Editing a minibinder against a HEPN domain protein

The target is the pEK499-p136 HEPN domain-containing protein from Nitrososphaerota.

Target sequence: MNKIDLEFKIKMARKFLDKIPEGTPKNHAQQMRLEENASVFLFFASSVIEIVKRHINDTFEIFDKKNVFYMHGLRKNLANSGIQKKTKNTITNYFSVPQRIGTTTNVNKSSLWRLQALRNQAMHGNIIQVSNGTLLFPYTIHDEGNYRFVQKSKNPQKYFGQIFDDLAEFTEKILQICQTQAQAKSN

Starting binder sequence: MASSASEAAEEESEEQQRVLAFFRRFLRRLERRVSSGGGSSPRARASLRAFRRMYSSVQASFERERSR

The two are predicted to dock like this:
């Protein structure tokens, strides 16, 4: 794993996070600037996930090297692996898919799933809508039985900041897990 | 002191060039994939358009910083 490249991408994600305001945009120009900075943040943050997923694959040899590592692929390959259950659970807990509970959808546990969903949405247009002083973050899950999730926030800095904090925690935890596995293999 | 301010400005410019170089490398890889792998793929073309938009956004962001 290229640690210098990983650190650079984390630094750039933070730099663009710092450009995201704490308040709701008051005009079109402010909304455009928010969407630009958030989109770049999402790209750098998503790139960190891709580096970390490749590092998991290299450490535990659980993916086909030719395939693109999507979230459903990560979950499936870990479930089918011989890796210790505790290690599998630690990795997959960061990528929990929102579940419908009654008439509500719980997305608050799924910061890294939200990160990738928002990044995918950004590739097709706006990821932010403004309604009555509140930001709406629409998601689309593309599969049979599609779910569309709308999360609300009045503070975009805090919203994306929580995603970044969870990304940093994930990265640190995975690097530690992979280092321990590499040492065990050398013994 | 002028030397110190000049060094800070040069460091910021070098960082911006590193970011643009990163995006250009990724953009070139994406362009090659679209060209060689059957350029009619709607998902591949959508990804290329989105990344070109992001590249333009980053350039615009750096331009606004230099104009301050």
């Amino acid at each position: 794993m290229n640690k210098i490249d990983l650190e650079f991408k984390i630094k750039m994600a933070r730099k663009f996070l710092d450009k995201i305001p704490e308040g709701t945009p008051k005009n079109h120009a402010q909304q455009m600037r928010l969407e630009e900075n958030a989109s770049v943040f999402l790209f750098f943050a998503s790139s960190v996930i891709e580096i970390v997923k490749r590092h998991i694959n290299d450490t535990f040899e659980i993916f086909d090297k030719k395939n693109v590592f999507y979230m459903h692929g990560l979950r499936k390959n870990l479930a089918n692996s011989g890796i210790q259950k505790k290690t599998k659970n630690t990795i997959t807990n960061y990528f929990s898919v929102p579940q419908r509970i009654g008439t509500t959808t719980n997305v608050n546990k799924s910061s890294l799933w939200r990160l990738q969903a928002l990044r995918n949405q950004a590739m097709h247009g706006n990821i932010i809508q403004v309604s009555n002083g509140t930001l709406l973050f629409p998601y689309t899950i593309h599969d049979e039985g599609n779910y569309r999730f709308v999360q609300k926030s009045k503070n975009p800095q805090k919203y994306f900041g929580q995603i970044f904090d969870d990304l940093a925690e994930f990265t640190e935890k995975i690097l530690q897990i992979c280092q321990t596995q590499a040492q065990a293999k050398s013994n | 002191m002028a030397s110190s301010a000049s060094e800070a400005a040069e460091e910021e410019s070098e960082e911006q060039q590193r970011v643009l170089a990163f995006f250009r490398r990724f953009l070139r890889r994406l362009e090659r994939r679209v060209s060689s792998g059957g350029g009619s793929s709607p998902r591949a073309r959508a990804s290329l358009r989105a990344f070109r938009r992001m590249y333009s956004s980053v350039q615009a962001s750096f331009e606004r910083e230099r104009s301050r």

All structures and binding outcomes here are computed, not measured.

1. Q: The starting binder is the template, the design that edits are made on and compared with. It has no reliably modelled position on the target, so its Arg18 and Val19, in helix 1, have no known partners. What is the predicted verdict on R18L/V19I?
A: Detrimental. The greasier variant is also unplaced, so contacts cannot explain the decline. The template stays.

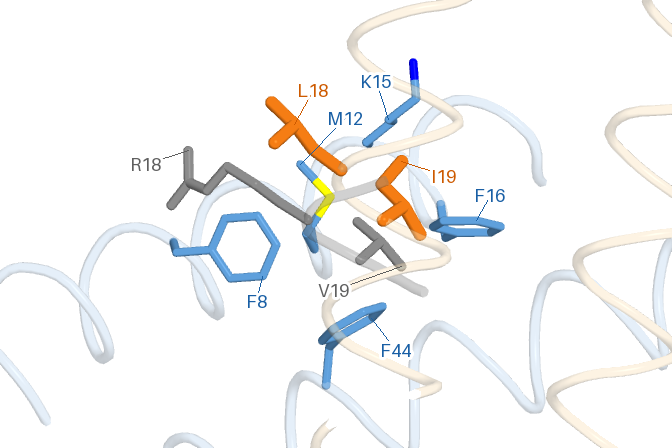
R18L/V19I with target Phe8, Met12 and Phe44; close-ups show old side chains in gray, new ones in orange and target residues in blue. Here and below, any dashes link polar atoms that lie close in one sampled model; the discussion ignores those that don't recur across predictions.

2. Q: Binder Phe22 in helix 1 and Glu65 in helix 2 likewise have no assignable contacts. Does F22L/E65L hurt or help predicted binding?
A: It hurts. Trading an aromatic ring and a negative charge for leucines yields no dependable complex, and neither edit is kept.

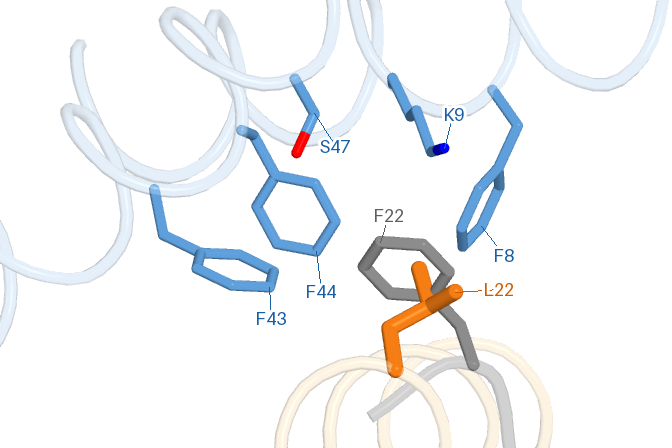
F22L with target Phe8, Lys9, Phe43 and Phe44.

3. Q: A44R/S47A/S61T alters small residues of binder helix 2, none with an established partner. How does predicted binding shift, if at all?
A: It hardly shifts. Placement remains uncertain despite the added positive charge, and the template is unchanged.

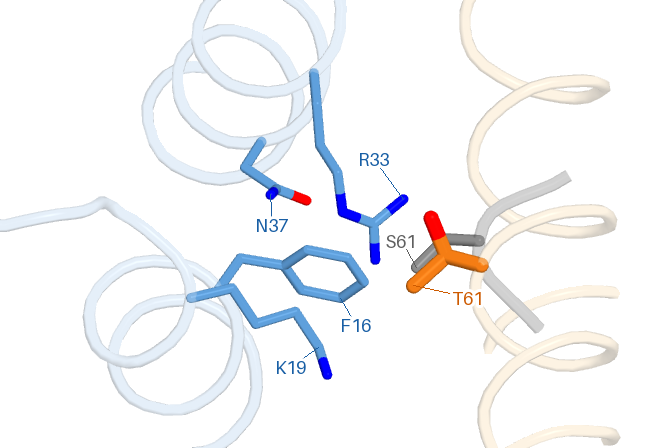
S61T with target Phe16, Lys19, Arg33 and Asn37.

4. Q: Binder Ser47, Phe51 and Glu65 lie along helix 2, their contacts unknown. Is the S47A/F51V/E65W variant predicted to bind less or more avidly than the template?
A: Less avidly. Removing one ring and adding another leaves the binding mode unresolved, with no structural clue to the loss. The edits are dropped.

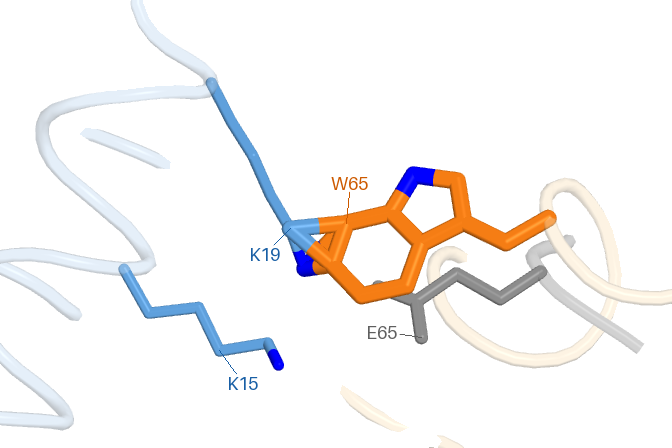
E65W with target Lys15 and Lys19.

5. Q: Binder Glu12, in helix 1, has no defined contact, nor do Phe51 and Ser61. Is E12I/F51M/S61D predicted to be favourable?
A: It is roughly neutral. In effect a negative charge moves between helices, but no trustworthy interface appears and the template stays.

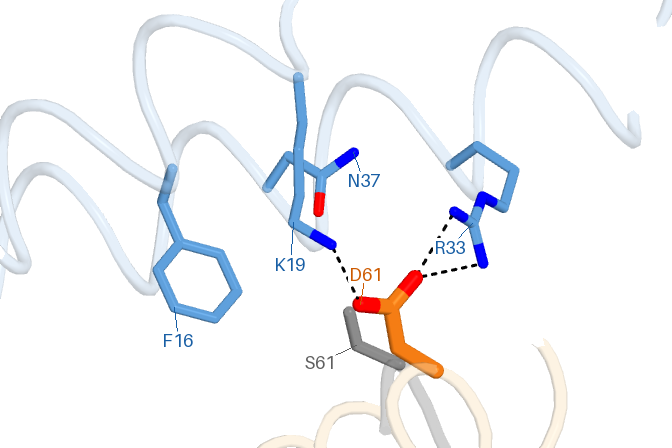
S61D with target Phe16, Lys19, Arg33 and Asn37.

6. Q: Ala50 and Phe62 belong to helix 2 of the still unplaced binder. Does A50G/F62T make it less effective in the prediction?
A: Yes, less effective, and the variant is discarded. No contacts can be read from it, though glycine and threonine both favour helices less than the residues they replace.

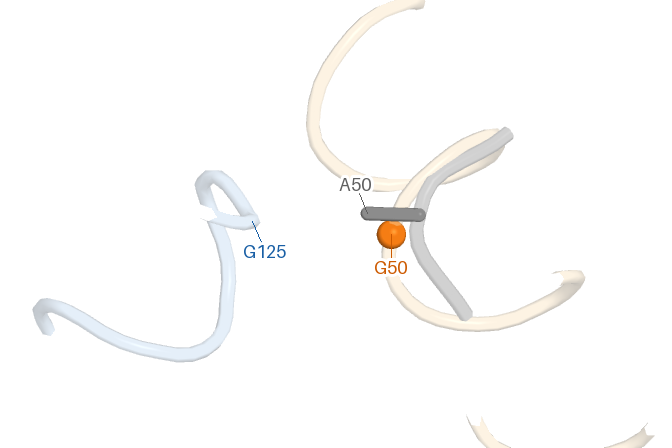
A50G with target Gly125, the earlier binder overlaid on the variant's pose.

7. Q: Binder Glu15, Phe22 and Phe26 share a face of helix 1 and have no identified partners. What is the predicted verdict on E15L/F22Q/F26Q?
A: Highly beneficial, and this variant becomes the template. The binder now docks convincingly. Its Leu15 rests against target Met12, its Gln22 lies against target Phe8 and Phe43 while hydrogen bonding to target Lys9, and its Gln26 also meets that Phe43. Leucine plausibly suits the nonpolar methionine better than a charge does, while glutamine can lay its carbon chain on a ring and keep its amide available for polar partners. No single edit can claim the gain.

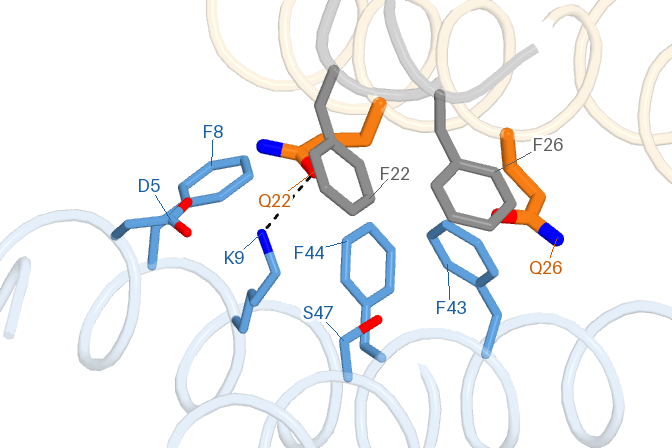
F22Q/F26Q with target Phe8, Lys9 and Phe43.

8. Q: In the new template, binder Phe23 nestles against target Val40, Phe43 and Phe44, binder Ser47 touches target Met123, and binder Phe51 leans on target Phe43. Does F23Y/S47E/F51Q hurt or help predicted binding?
A: It hurts badly, and the template stays. The defined binding mode disappears. Placing a charge beside methionine or removing the ring at binder position 51 could be responsible, but the edits are not separated.

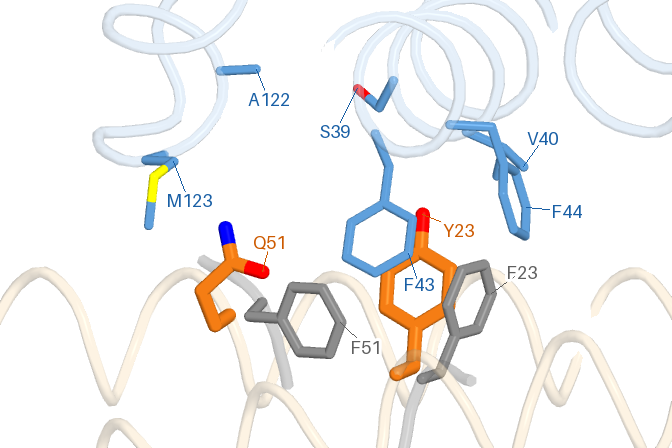
F23Y/F51Q with target Val40, Phe43, Phe44 and Met123.

9. Q: Along binder helix 2, Phe51 contacts target Phe43, Met54 covers target Ser39 and Val40, and Val58 sits against target Glu36. How does predicted binding shift with F51W/M54Q/V58Y?
A: It shifts sharply downward, so nothing is kept. Binder Trp51 reaches target Phe43 and Met123, binder Gln54 only grazes target Arg119, Ala122 and Met123, and binder Tyr58 meets target Glu36 and Val40. The binder moves. Its Glu12 swaps a salt bridge with target Lys15 for one with target Lys19, its Leu15 picks up target Phe16, its Val19 slides from target Met12 to Phe16, and its Gln22 loses the hydrogen bond to target Lys9. The larger rings may push both helices out of their preferred fit.

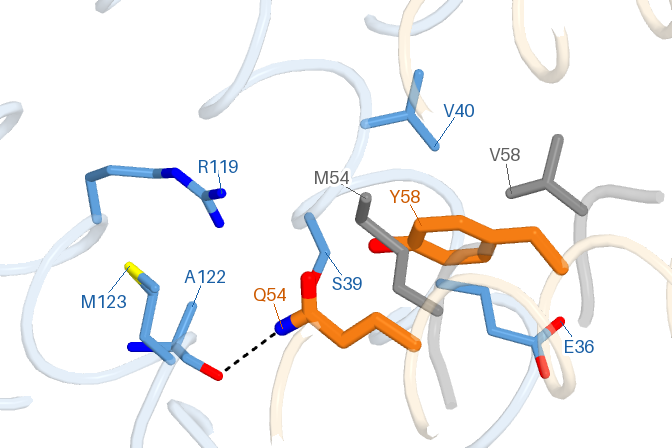
V58Y/M54Q with target Glu36, Ser39, Val40 and Met123.

10. Q: Binder Arg18 lies against target Phe8, binder Ser61 hydrogen bonds to target Glu36, and binder Phe62 rests on target Phe16. Is the R18Y/S61N/F62I variant predicted to bind less or more avidly?
A: Far less avidly, and it is set aside. It has no credible docking position. Losing the aromatic pairing or the short hydroxyl donor might matter, as might replacing flexible arginine with a rigid ring.

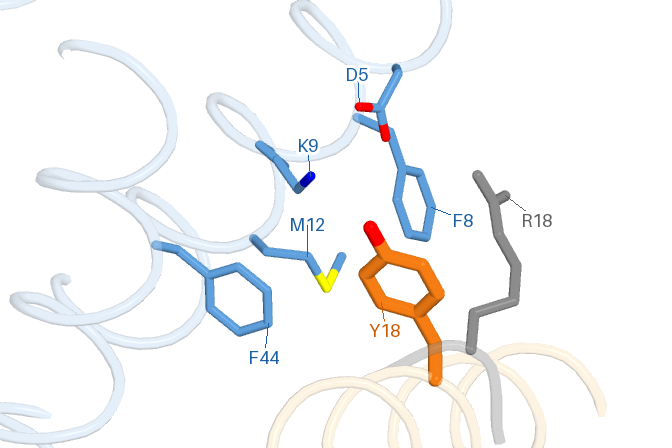
R18Y with target Phe8, Lys9 and Met12.

11. Q: Binder Ala50 just brushes target Ala122 and Met123, binder Val58 abuts target Glu36, and binder Glu65 forms a salt bridge with target Lys19. Is A50V/V58H/E65D predicted to be favourable?
A: No, strongly unfavourable, and the template stands. The complex becomes uncertain. Valine and histidine may crowd the interface, while aspartate keeps the charge but may be too short to reach the lysine.

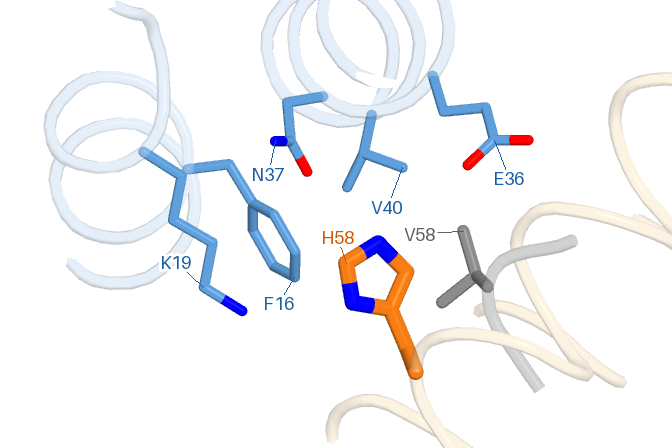
V58H with target Glu36, Asn37 and Val40.

12. Q: M54N/V58Y replaces the binder methionine over target Ser39 and Val40 and the binder valine beside target Glu36. Does it make the binder less effective in the prediction?
A: Yes, much less effective, with no reliable placement, and it is dropped. Another large loss accompanies a ring at binder position 58, suggesting limited room, although polar Asn54 could contribute.

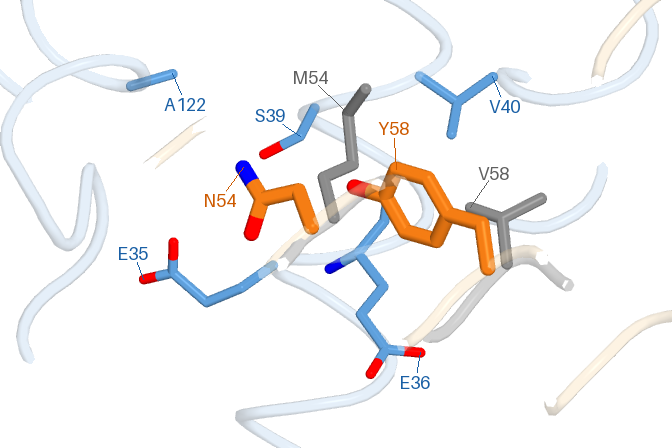
V58Y/M54N with target Glu36, Ser39 and Val40.

13. Q: Binder Gln22 touches target Phe8 and Phe43 and hydrogen bonds to target Lys9, while binder Glu65 pairs with target Lys19. What is the predicted verdict on Q22N/E65Q?
A: Very detrimental, so the template stays. Binder Asn22 contacts target Phe43 and Phe44 but misses Phe8 and Lys9. Binder Gln65 finds no lasting partner, and binder Val58 leaves target Glu36. Shortening one side chain and neutralising the other probably costs each helix a polar anchor.

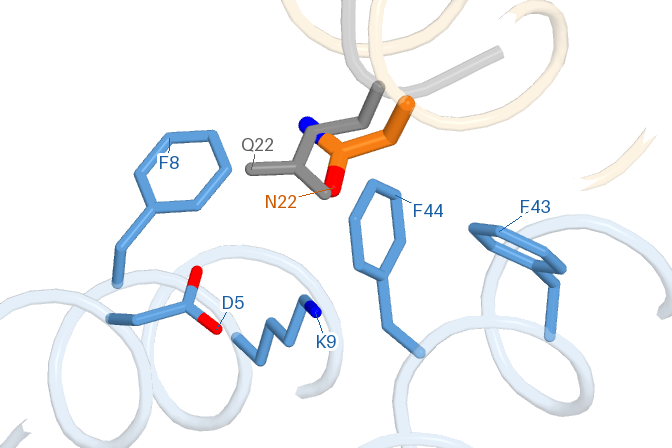
Q22N with target Phe8, Lys9, Phe43 and Phe44.

14. Q: Binder Ser47 adjoins target Met123, and binder Val58 adjoins target Glu36. Does S47V/V58F hurt or help predicted binding?
A: It hurts greatly, and the edits are discarded. The variant cannot be placed with confidence. Phenylalanine fares as poorly at binder position 58 as tyrosine and histidine, which points to bulk more than polarity, though each comes with other edits.

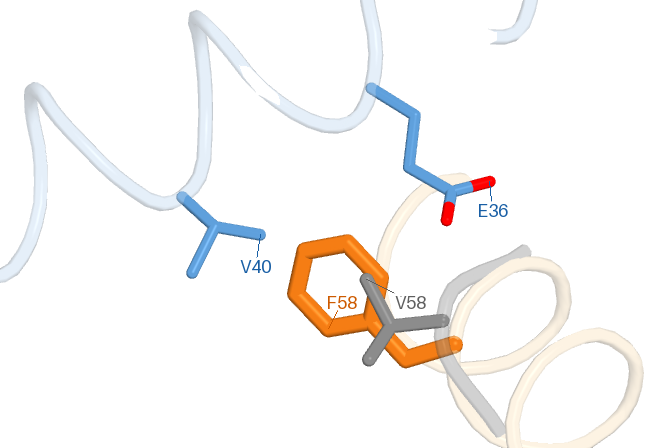
V58F with target Glu36 and Val40, the variant overlaid on the template's pose.

15. Q: Binder Gln17 in helix 1 and Arg68 at the tail make no persistent target contact, whereas binder Phe23 meets target Val40, Phe43 and Phe44. How does predicted binding shift with Q17E/F23M/R68Q?
A: It barely shifts, and the template is retained. Binder Glu17 and Gln68 remain free, and of the old partners binder Met23 keeps only target Phe43. Target Val40 exchanges binder Met54 for Val58, while binder Arg43 and Ser47 leave target His124 and Met123 respectively. Those lost contacts seem dispensable.

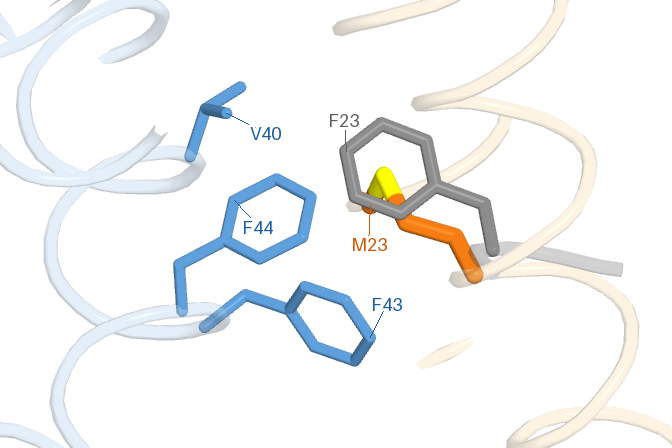
F23M with target Val40, Phe43 and Phe44.

16. Q: Binder Glu12 and Glu65 form salt bridges with target Lys15 and Lys19 respectively, and binder Leu15 sits on target Met12. Is the E12Q/L15Y/E65M variant predicted to bind less or more avidly?
A: Much less avidly, and it is not kept. No clear interface survives. Neutral side chains cannot replace the charge pairing with the lysines, a likely cost, and tyrosine may fit poorly where leucine sat.

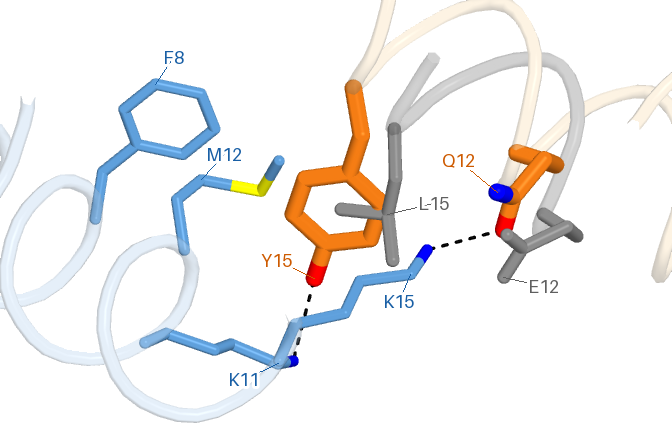
L15Y/E12Q with target Phe8, Met12 and Lys15.

17. Q: Binder Phe23 lies among target Val40, Phe43 and Phe44, and binder Met54 spans target Ser39 and Val40. Is F23Y/M54A predicted to be favourable?
A: Yes, favourable, and both edits are carried forward. Binder Tyr23 keeps target Phe43, while binder Ala54 has no steady contact. Binder Leu15 gains target Lys15, binder Val58 gains target Val40, and binder Arg64 forms a salt bridge with target Glu36. Binder Arg43, Ser47 and Ser57 lose their respective contacts with target His124, Met123 and Glu36. Helix-friendly alanine may let helix 2 settle better, though neither edit is tested alone. Tyr23 is evidently tolerated, shifting suspicion in variant 8 toward S47E and F51Q.

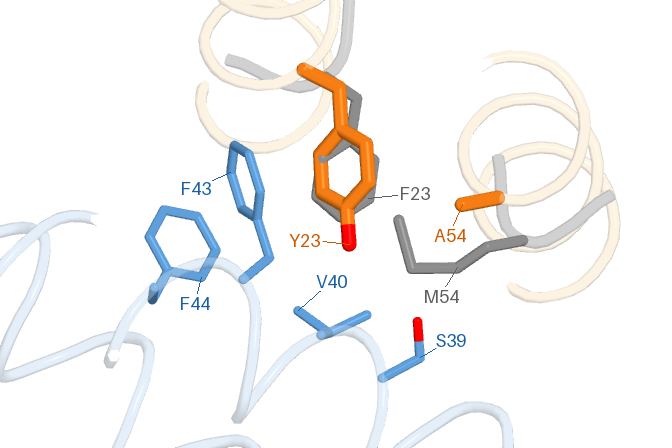
F23Y/M54A with target Ser39, Val40, Phe43 and Phe44.

The best design overall is variant 17, carrying E15L/F22Q/F23Y/F26Q/M54A. It is predicted to bind far better than the starting binder, through a confidently modelled interface.

Final binder sequence: MASSASEAAEEESELQQRVLAQYRRQLRRLERRVSSGGGSSPRARASLRAFRRAYSSVQASFERERSR

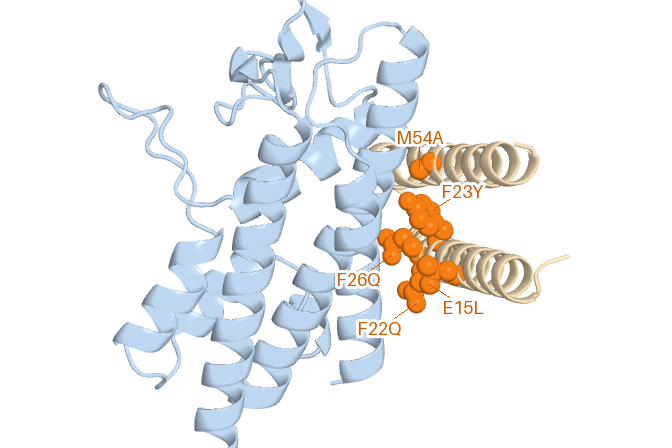
The final complex, with the target pale blue, the binder pale orange and side chains that differ from the start as orange spheres.

For this target, the predictions favour a nonpolar centre edged with polar anchors. On binder helix 1, that means Leu15 and Val19 over target Met12, with Val19 also reaching target Phe44, and Arg18 against target Phe8. Binder Gln22 combines contact with target Phe8, Phe43 and Phe44 with hydrogen bonds to target Asp5 and Lys9. Binder Tyr23, Gln26 and Phe51 gather around target Phe43, and position 23 also accepts phenylalanine or methionine.

On binder helix 2, they favour compact residues, with Ala50 by target Met123, alanine at 54 and Val58 against target Val40, followed by the ring of Phe62 on target Phe16. Charges are best matched, with binder Glu12 and Glu65 facing target Lys15 and Lys19, and binder Arg64 facing target Glu36. Binder Arg68 remains near the like-charged target Arg33, an untested liability in the final design.

The predictions argue against rings at binder position 58, asparagine or glutamine at 54, shortening Gln22 and neutralising the glutamate anchors. Since every variant combines edits, these preferences are inferences from the pattern of outcomes.